Researcher: The target is the sulfurtransferase complex subunit TusB from Idiomarina: MNTLHWVRDNSLSAWLEMHSHLLGQDDAFLVSEQALKTLPDSSPVAQTIYARKSDIESSKATEPSYLVVKSDAEWVELVLSFQQQMTW

The starting antibody Fv, numbered sequentially along its heavy (H:) and light (L:) chains, is: VH: QITLKESGPTLVKPTQTLTLTCSFSGFSLDEGLIGVGWIRQPPGKALEWLALIFRHGPGHHTTSLKTRLTISKDTSKNQVVLTMTNMDPVDTATYYCARAVVHSNELAISFDIWGQGTTVTVSS VL: ELVLTQPPSVSAAPGQKVTISCSGSSSNIGDGYVSWYQQLPGTAPKLLIYDNNKRPSGIPDRFSGSKSGTSATLGITGLQTGDEADYYCGTLDEFQFFWVFGGGTELTVL

Co-folded model of the target and the binder:
């Protein structure tokens, strides 16, 4: 089962400390709010980390090279392409 | 004009597998934010969502029935197929397929056009 | 055990106004977008309201929708006998990513 983990209120590092046991090989991350603002310079995971372009613009977050940015329409299709989403 | 029509058996015995086909026209699942869902309604009871599929699959299924349900699509034929295994008399219902539309570039989904429904009775 | 709770029935006289509530949680109504469906006796459901408060073409403006917190409301003014129907709310649960309908509300116009 592939899961999109939408991490918002915590940093991705904090999420990994608490929940890394839930992370499957075919999973991915969508980051916004605090998780987006606190991204490290290099990826902490093998899975793809996505962000919505409008979230980047509104938060003025920096874009690490590993971050895959999706337009609003692409973001909706991304979410619908996963078997399940978990919102944190 | 957008239309959807359900087809399949109207009488099924307990333990048998139900296969329903939704044939639609006036739209295509190749349109990015368009999907097809299945909803059922037991006699005199509420609507119950069963499954939903969009262009890129996979199918999404209600949690309580996910081991019994399969939703698949044939985009070239404008068809979506629902399979439900191990039928039981409590599964007696009218089964609808409906077009799902995603609005406003958000997860704002609605079922805007419905088929007429097909009534399936599960009885020995 | 319904995820979305609606009153089982409401009634009012022709010309009056009714509201139908739909109570959920932060993971569905709170963070999500509500749609409303009208089901006339013996017919398939029909989309009445989408995206919380928008009407499809052909739906008169005496039908309205709103959302506050984890609750949504369908408003119907100028009630007509043709409005006798079951009304359902629906939304996507973003936490587990599944669709849910409310239990339905039977509207009687007396």
């Amino acid at each position: 089962m592939n899961t999109l983990h939408w991490v918002r209120d915590n940093s991705l590092s904090a999420w990994l400390e608490m929940h890394s046991h839930l992370l499957g090989q075919d999973d991915a991350f969508l980051v916004s709010e605090q998780a987006l603002k606190t991204l490290p310079d290099s990826s902490p995971v093998a899975q793809t980390i996505y962000a919505r372009k409008s979230d980047i613009e509104s938060s003025k977050a920096t874009e690490p090279s590993y971050l895959v940015v999706k337009s609003d329409a692409e973001w909706v299709e991304l979410v619908l392409s996963f078997q399940q989403q978990m919102t944190w | 004009q957008i239309t959807l029509k359900e087809s399949g058996p109207t009488l099924v015995k307990p333990t048998q597998t139900l296969t329903l086909t939704c044939s639609f026209s006036g739209f295509s699942l190749d349109e990015g934010l368009i999907g097809v869902g299945w909803i059922r309604q037991p006699p005199g009871k509420a609507l119950e969502w069963l499954a939903l599929i969009f262009r890129h699959g996979p199918g999404h299924h209600t949690t309580s029935l996910k081991t019994r349900l399969t939703i698949s699509k044939d985009t070239s034929k404008n068809q979506v197929v629902l399979t439900m295994t191990n039928m039981d008399p409590v599964d007696t219902a009218t089964y609808y397929c409906a077009r799902a539309v995603v609005h406003s570039n958000e997860l704002a989904i609605s079922f805007d056009i419905w088929g007429q429904g097909t009534t399936v009775t599960v009885s020995s | 055990e319904l995820v979305l709770t609606q009153p089982p029935s409401v009634s009012a006289a022709p010309g009056q106004k009714v509201t139908i509530s739909c109570s959920g949680s932060s993971s569905n109504i709170g963070d999500g977008y509500v749609s409303w469906y009208q089901q006339l006796p013996g017919t398939a459901p029909k989309l009445l309201i989408y995206d919380n408060n928008k009407r499809p073409s052909g739906i008169p403006d005496r039908f309205s929708g709103s959302k506050s917190g984890t609750s949504a409301t369908l408003g119907i003014t100028g009630l007509q006998t043709g409005d006798e129907a079951d009304y359902y709310c629906g939304t996507l649960d973003e936490f587990q990513f599944f669709w849910v309908f409310g239990g339905g509300t039977e509207l009687t116009v007396l």

Modeller: None of these binders has been made or tested, so every structure and binding effect is a prediction.

Researcher: Gain, loss or no change from H:p.Val102Ile?

Modeller: Essentially no predicted change. In CDR-H3, H:Val102 rests against target Val76. The slightly larger isoleucine also reaches target Leu80, but to no evident benefit, so the starting design remains the parent.

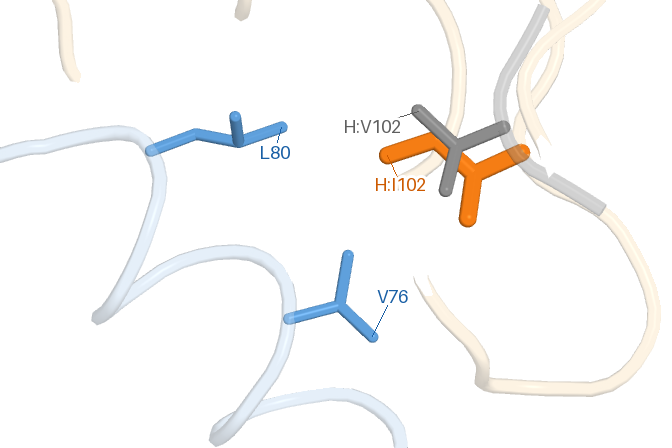
H:p.Val102Ile beside target Val76 and Leu80, with the old side chain gray, the new one orange and the target residues blue. These views use one predicted model apiece and draw its polar contacts as dashes; a bond that most other predictions lack is treated as absent in the text.

Researcher: What is the net effect of H:p.Glu106Phe + L:p.Phe97Trp?

Modeller: A net loss in predicted binding. In the parent, H:Glu106 forms a salt bridge with target Arg52, and L:Phe97 lies against target Val79 and Leu80. The mutant cannot be placed reliably, so its contacts are unknown. Either the lost charge or the added bulk could be responsible.

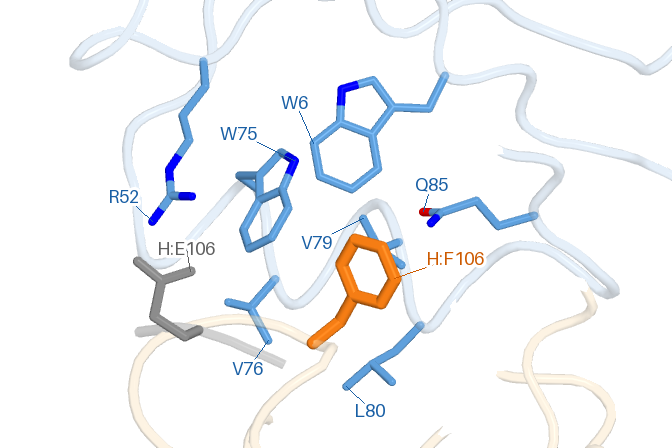
H:p.Glu106Phe laid onto the parent's pose, with target residues including Arg52, Trp75 and Val76.

Researcher: Does H:p.Pro58Asn + H:p.Asn105Tyr strengthen or weaken the complex?

Modeller: It strengthens the modelled complex, and this mutant becomes the parent. In CDR-H2, H:Pro58 touches target Ser81 and Gln83. Asparagine, which unlike proline can donate hydrogen bonds, bonds to the target's Ser81 backbone and touches its Phe82 and Gln83. H:Tyr105 keeps the old backbone bond to target Arg52 and the contacts with target Asp72 and Ala73. Meanwhile, H:His56 gains contact with target Leu80 as H:His60 loses its bond there. Neither swap can be credited alone.

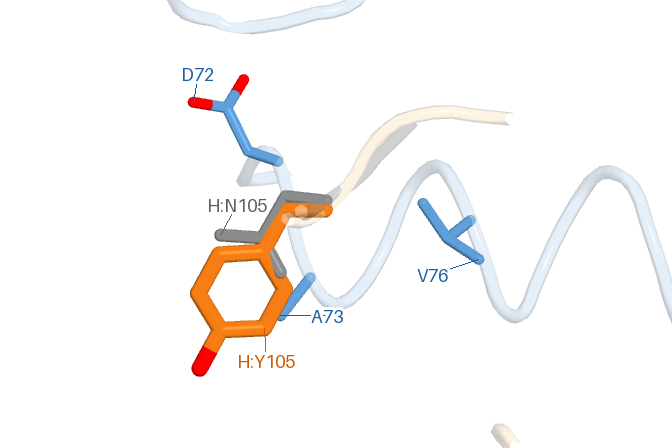
H:p.Asn105Tyr with target Asp72, Ala73 and Val76.

Researcher: Gain, loss or no change from H:p.Leu33Asn + H:p.Phe54Thr + H:p.His56Asn?

Modeller: A large predicted loss. In the parent, H:Leu33 covers target Val76, H:Phe54 covers target Leu80, and H:His56 hydrogen-bonds to target Glu77 while touching target Leu80 and Ser81. No dependable binding geometry emerges for the mutant. Small polar side chains probably cover this helix's hydrophobic surface poorly.

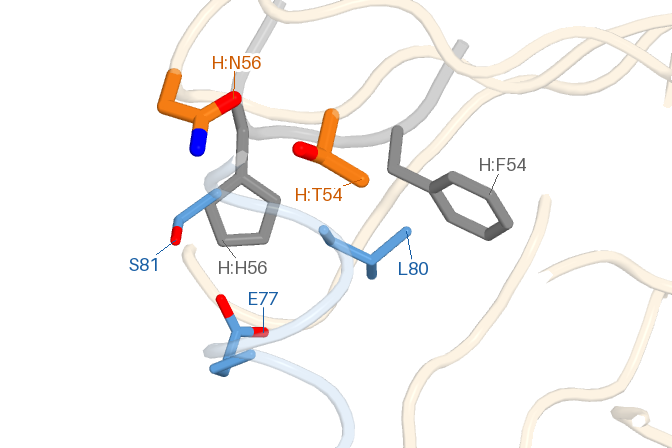
H:p.His56Asn + H:p.Phe54Thr with target Glu77, Leu80 and Ser81.

Researcher: What is the net effect of H:p.Arg55Ala?

Modeller: A large net loss in computed binding. H:Arg55 in CDR-H2 forms a salt bridge with target Glu77, and alanine has neither the charge nor the reach to replace it. The mutant's placement is uncertain, but this lone swap shows that the arginine matters in the predictions, probably through that charge pair.

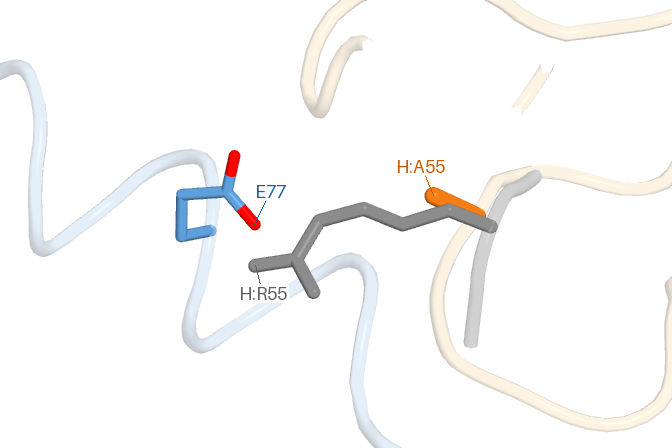
H:p.Arg55Ala laid onto the parent's pose, with target Glu77.

Researcher: Does L:p.Glu94Ile strengthen or weaken the complex?

Modeller: It greatly strengthens the predicted complex and is carried forward. In CDR-L3, L:Glu94 hydrogen-bonds to target Thr87 through its own backbone. Isoleucine keeps that bond and also nestles against the threonine. A branched hydrocarbon plausibly suits this strand better than a carboxylate, which is costly to remove from water.

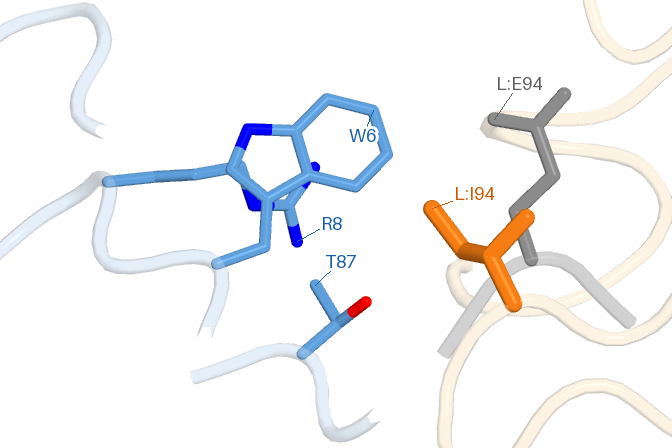
L:p.Glu94Ile with target Trp6, Arg8 and Thr87.

Researcher: Gain, loss or no change from H:p.Phe54Trp + H:p.Tyr105Arg + L:p.Phe95Lys?

Modeller: No real change is predicted, so the parent stays. H:Trp54 still covers target Leu80. H:Arg105 keeps the backbone bond to target Arg52 and contact with target Asp72, but not Ala73. L:Lys95 retains the backbone-to-backbone bond with target Thr87. Elsewhere, H:Leu107 picks up target Leu80, which L:Phe97 trades for target Trp6. Backbone bonds may tolerate different side chains, though opposing effects could also cancel.

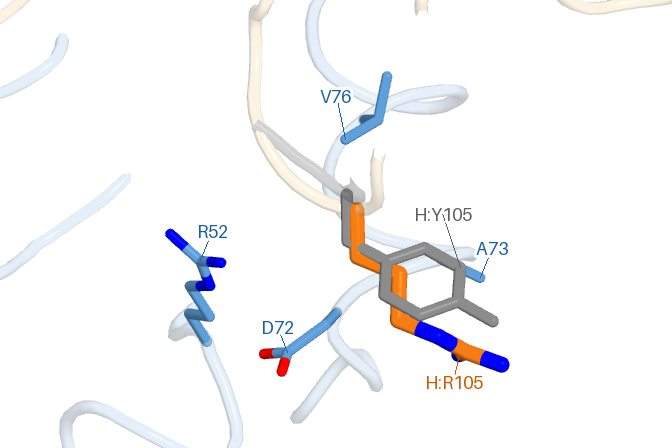
H:p.Tyr105Arg with target Arg52, Asp72, Ala73 and Val76.

Researcher: What is the net effect of H:p.Phe54His + H:p.Tyr105Phe + H:p.Glu106Arg?

Modeller: A large net loss in predicted binding. H:His54 still meets target Leu80, and H:Phe105 keeps the tyrosine's contacts. H:Arg106, however, only grazes target Arg52 and Val76, and the salt bridge is gone. Facing an arginine with another positive charge is a likely cause, although the other swaps may contribute.

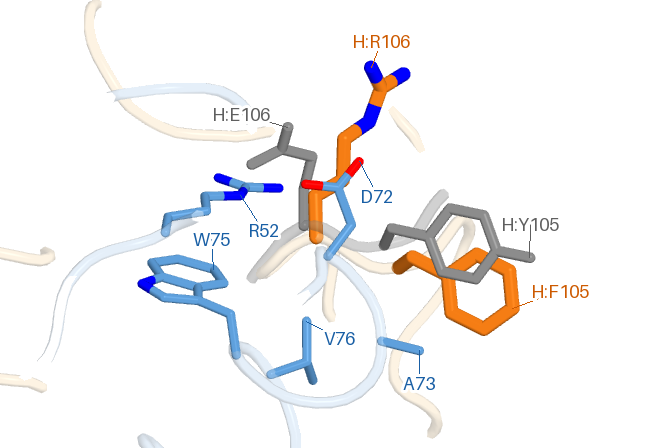
H:p.Tyr105Phe + H:p.Glu106Arg with target Arg52, Asp72, Ala73, Trp75 and Val76.

Researcher: Does L:p.Asp31Glu + L:p.Phe98Glu strengthen or weaken the complex?

Modeller: It does neither in the prediction, and the parent is kept. In CDR-L1, L:Glu31 preserves the aspartate's salt bridge with target Arg8, a loop residue. Neither side chain at L:98 has lasting contact with the target. L:Phe95 loses its backbone bond with target Thr87 without an evident net cost.

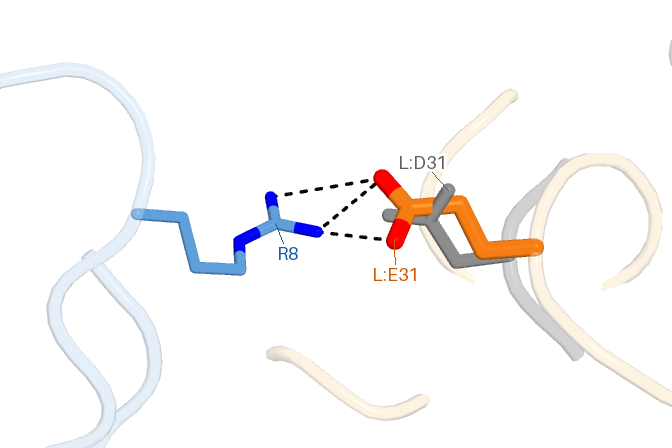
L:p.Asp31Glu with target Arg8.

Researcher: Gain, loss or no change from H:p.His56Arg + H:p.Glu106Met + L:p.Gln96Gly?

Modeller: A large computed loss. The swaps remove the histidine that bonds to target Glu77, the acid paired with target Arg52, and a glutamine that only brushes target Gln85 and Met86. The heavy-chain swaps seem likelier causes, but there is no trustworthy structure of this complex to confirm that.

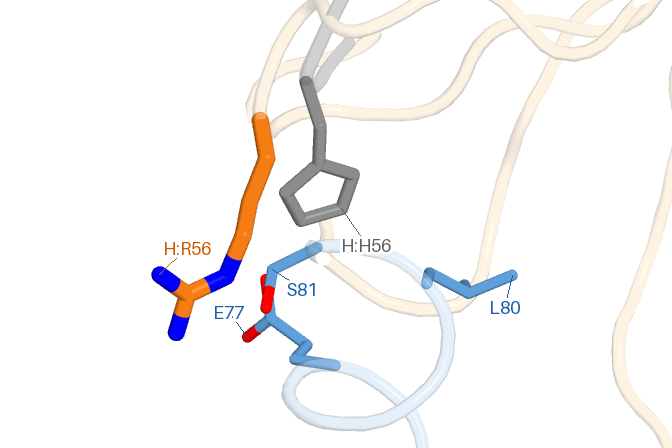
H:p.His56Arg with target Glu77, Leu80 and Ser81.

Researcher: What is the net effect of H:p.Leu33Arg + H:p.Asn58Met + H:p.Tyr105Gln?

Modeller: A large net loss in modelled binding. H:Arg33 still touches target Val76, but meets target Glu77 through a backbone bond in place of leucine's packing. H:Met58 lies against target Phe82 and Gln83 without asparagine's bond to target Ser81. H:Gln105 keeps target Arg52 and Asp72 as partners but loses Ala73. These modest changes do not clearly explain so large a drop.

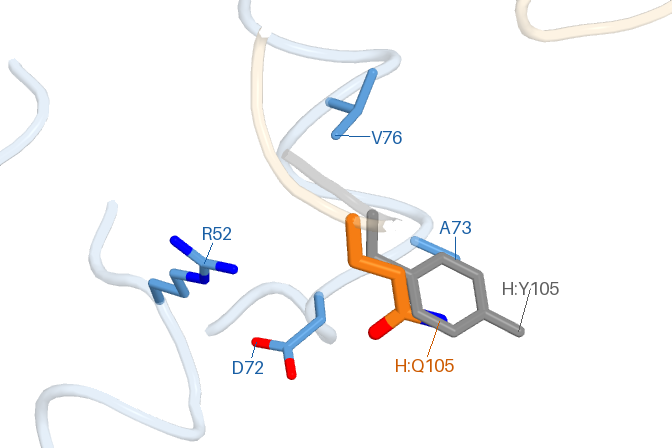
H:p.Tyr105Gln with target Arg52, Asp72, Ala73 and Val76.

Researcher: Does L:p.Asp31Thr strengthen or weaken the complex?

Modeller: It weakens the predicted complex. Neutral threonine gives up the salt bridge with target Arg8 and finds no stable partner, while L:Phe97 slips off target Leu80. Since glutamate appears tolerated at L:31, negative charge probably matters more there than exact length.

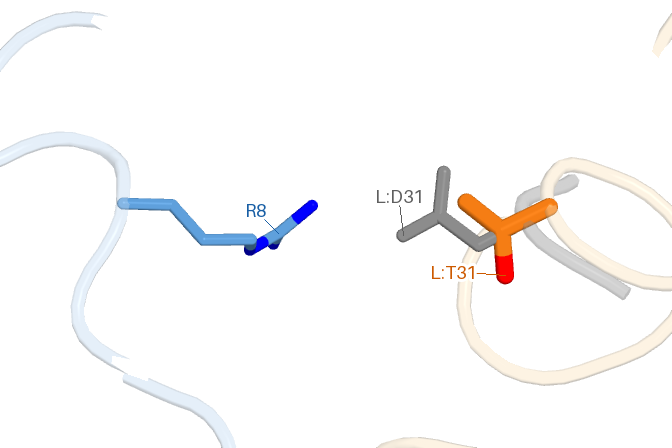
L:p.Asp31Thr with target Arg8.

Researcher: Gain, loss or no change from H:p.Phe54Trp + H:p.His56Phe + H:p.Leu107Phe?

Modeller: A large predicted loss, with no reliable placement on the target. Tryptophan at H:54, over target Leu80, appears in an earlier neutral mutant, so suspicion falls more on the other swaps. H:Phe56 cannot reproduce histidine's hydrogen bond to target Glu77, and a rigid ring may crowd the spot where H:Leu107 fits against target Trp75 and Val79.

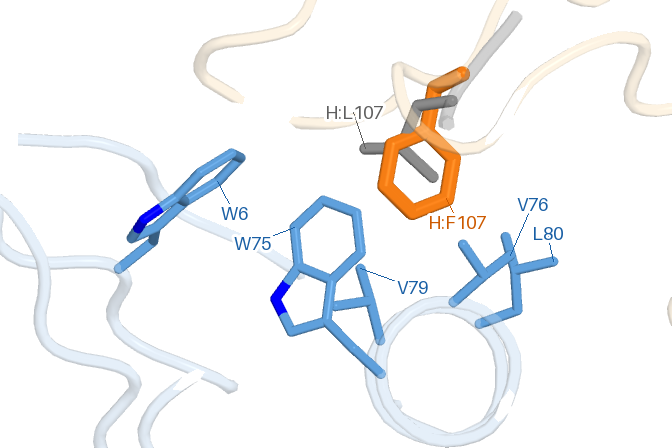
H:p.Leu107Phe with target residues including Trp75, Val76, Val79 and Leu80.

Researcher: What is the net effect of H:p.Gly32Pro + L:p.Asp31Glu + L:p.Gln96Arg?

Modeller: A net gain in predicted binding, making this the parent. In CDR-H1, H:Gly32 hardly reaches target Glu77, whereas proline sits against it, and H:Leu33 gains a backbone bond to that glutamate. L:Glu31 keeps the bridge to target Arg8. Where glutamine made only glancing contact, the longer L:Arg96 lies along target Met86 and hydrogen-bonds to the backbone of target Thr87. The closer fit at either H:32 or L:96 could explain the gain.

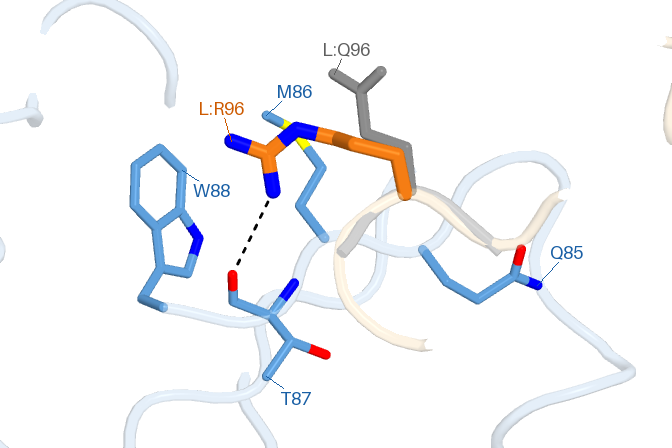
L:p.Gln96Arg with target Gln85, Met86, Thr87 and Trp88.

Researcher: Does H:p.Pro32Tyr + L:p.Phe97Tyr strengthen or weaken the complex?

Modeller: It weakens the modelled complex, so neither swap is kept. H:Tyr32 still touches target Glu77. L:Tyr97 keeps target Gln85 but shifts from target Leu80 to Val79, while H:His56 gains a bond to that leucine's backbone. The hydroxyl at L:97 may suit the hydrophobic patch poorly, or CDR-H1 may miss proline's rigidity; the contacts do not settle it.

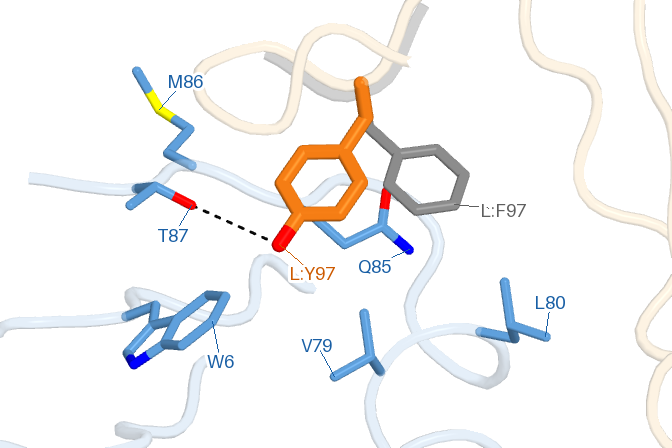
L:p.Phe97Tyr with target residues including Val79, Leu80 and Gln85.

Researcher: Which design ranks highest overall?

Modeller: The one carrying H:p.Gly32Pro + H:p.Pro58Asn + H:p.Asn105Tyr + L:p.Asp31Glu + L:p.Glu94Ile + L:p.Gln96Arg. It is predicted to bind far better than the start, with a confidently modelled interface in which the H:Tyr105 backbone now bonds to target Trp75. Its sequence is: VH: QITLKESGPTLVKPTQTLTLTCSFSGFSLDEPLIGVGWIRQPPGKALEWLALIFRHGNGHHTTSLKTRLTISKDTSKNQVVLTMTNMDPVDTATYYCARAVVHSYELAISFDIWGQGTTVTVSS VL: ELVLTQPPSVSAAPGQKVTISCSGSSSNIGEGYVSWYQQLPGTAPKLLIYDNNKRPSGIPDRFSGSKSGTSATLGITGLQTGDEADYYCGTLDIFRFFWVFGGGTELTVL

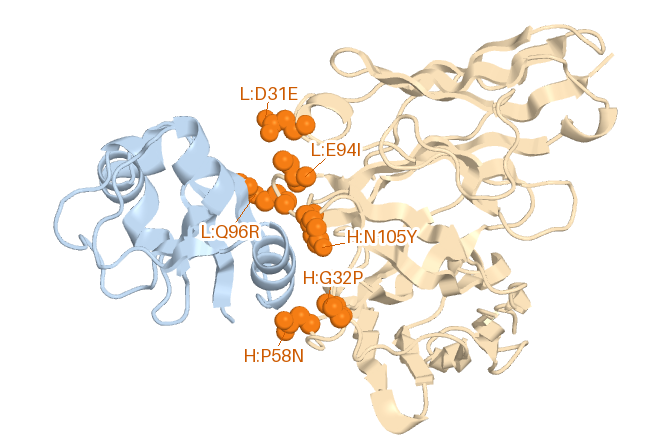
The whole final complex, with the target pale blue, the binder pale orange and the side chains that differ from the start as orange spheres.

Researcher: What does this target want from a binder?

Modeller: The predictions favor complementary charges: H:Arg55 for target Glu77, aspartate or glutamate at L:31 for target Arg8, and H:Glu106 for target Arg52. Single swaps support the first two, while the last rests on combined mutants.

Along the target helix from Trp75 to Ser81, they favor hydrophobic cover from H:Leu33, H:Phe54, H:Leu107 and L:Phe97, with hydrogen bonds from H:His56 and H:Asn58. On the target strand around Thr87, hydrophobic L:Ile94 gives the clearest individual gain. H:Pro32, H:Asn58, H:Tyr105 and L:Arg96 belong to favorable combinations, though their separate shares are unknown.

They argue against removing or reversing the paired charges and, less certainly, against small polar residues over the helix, replacing H:His56, or enlarging H:Leu107 or L:Phe97. An extra contact alone, as with H:Ile102, need not improve predicted binding.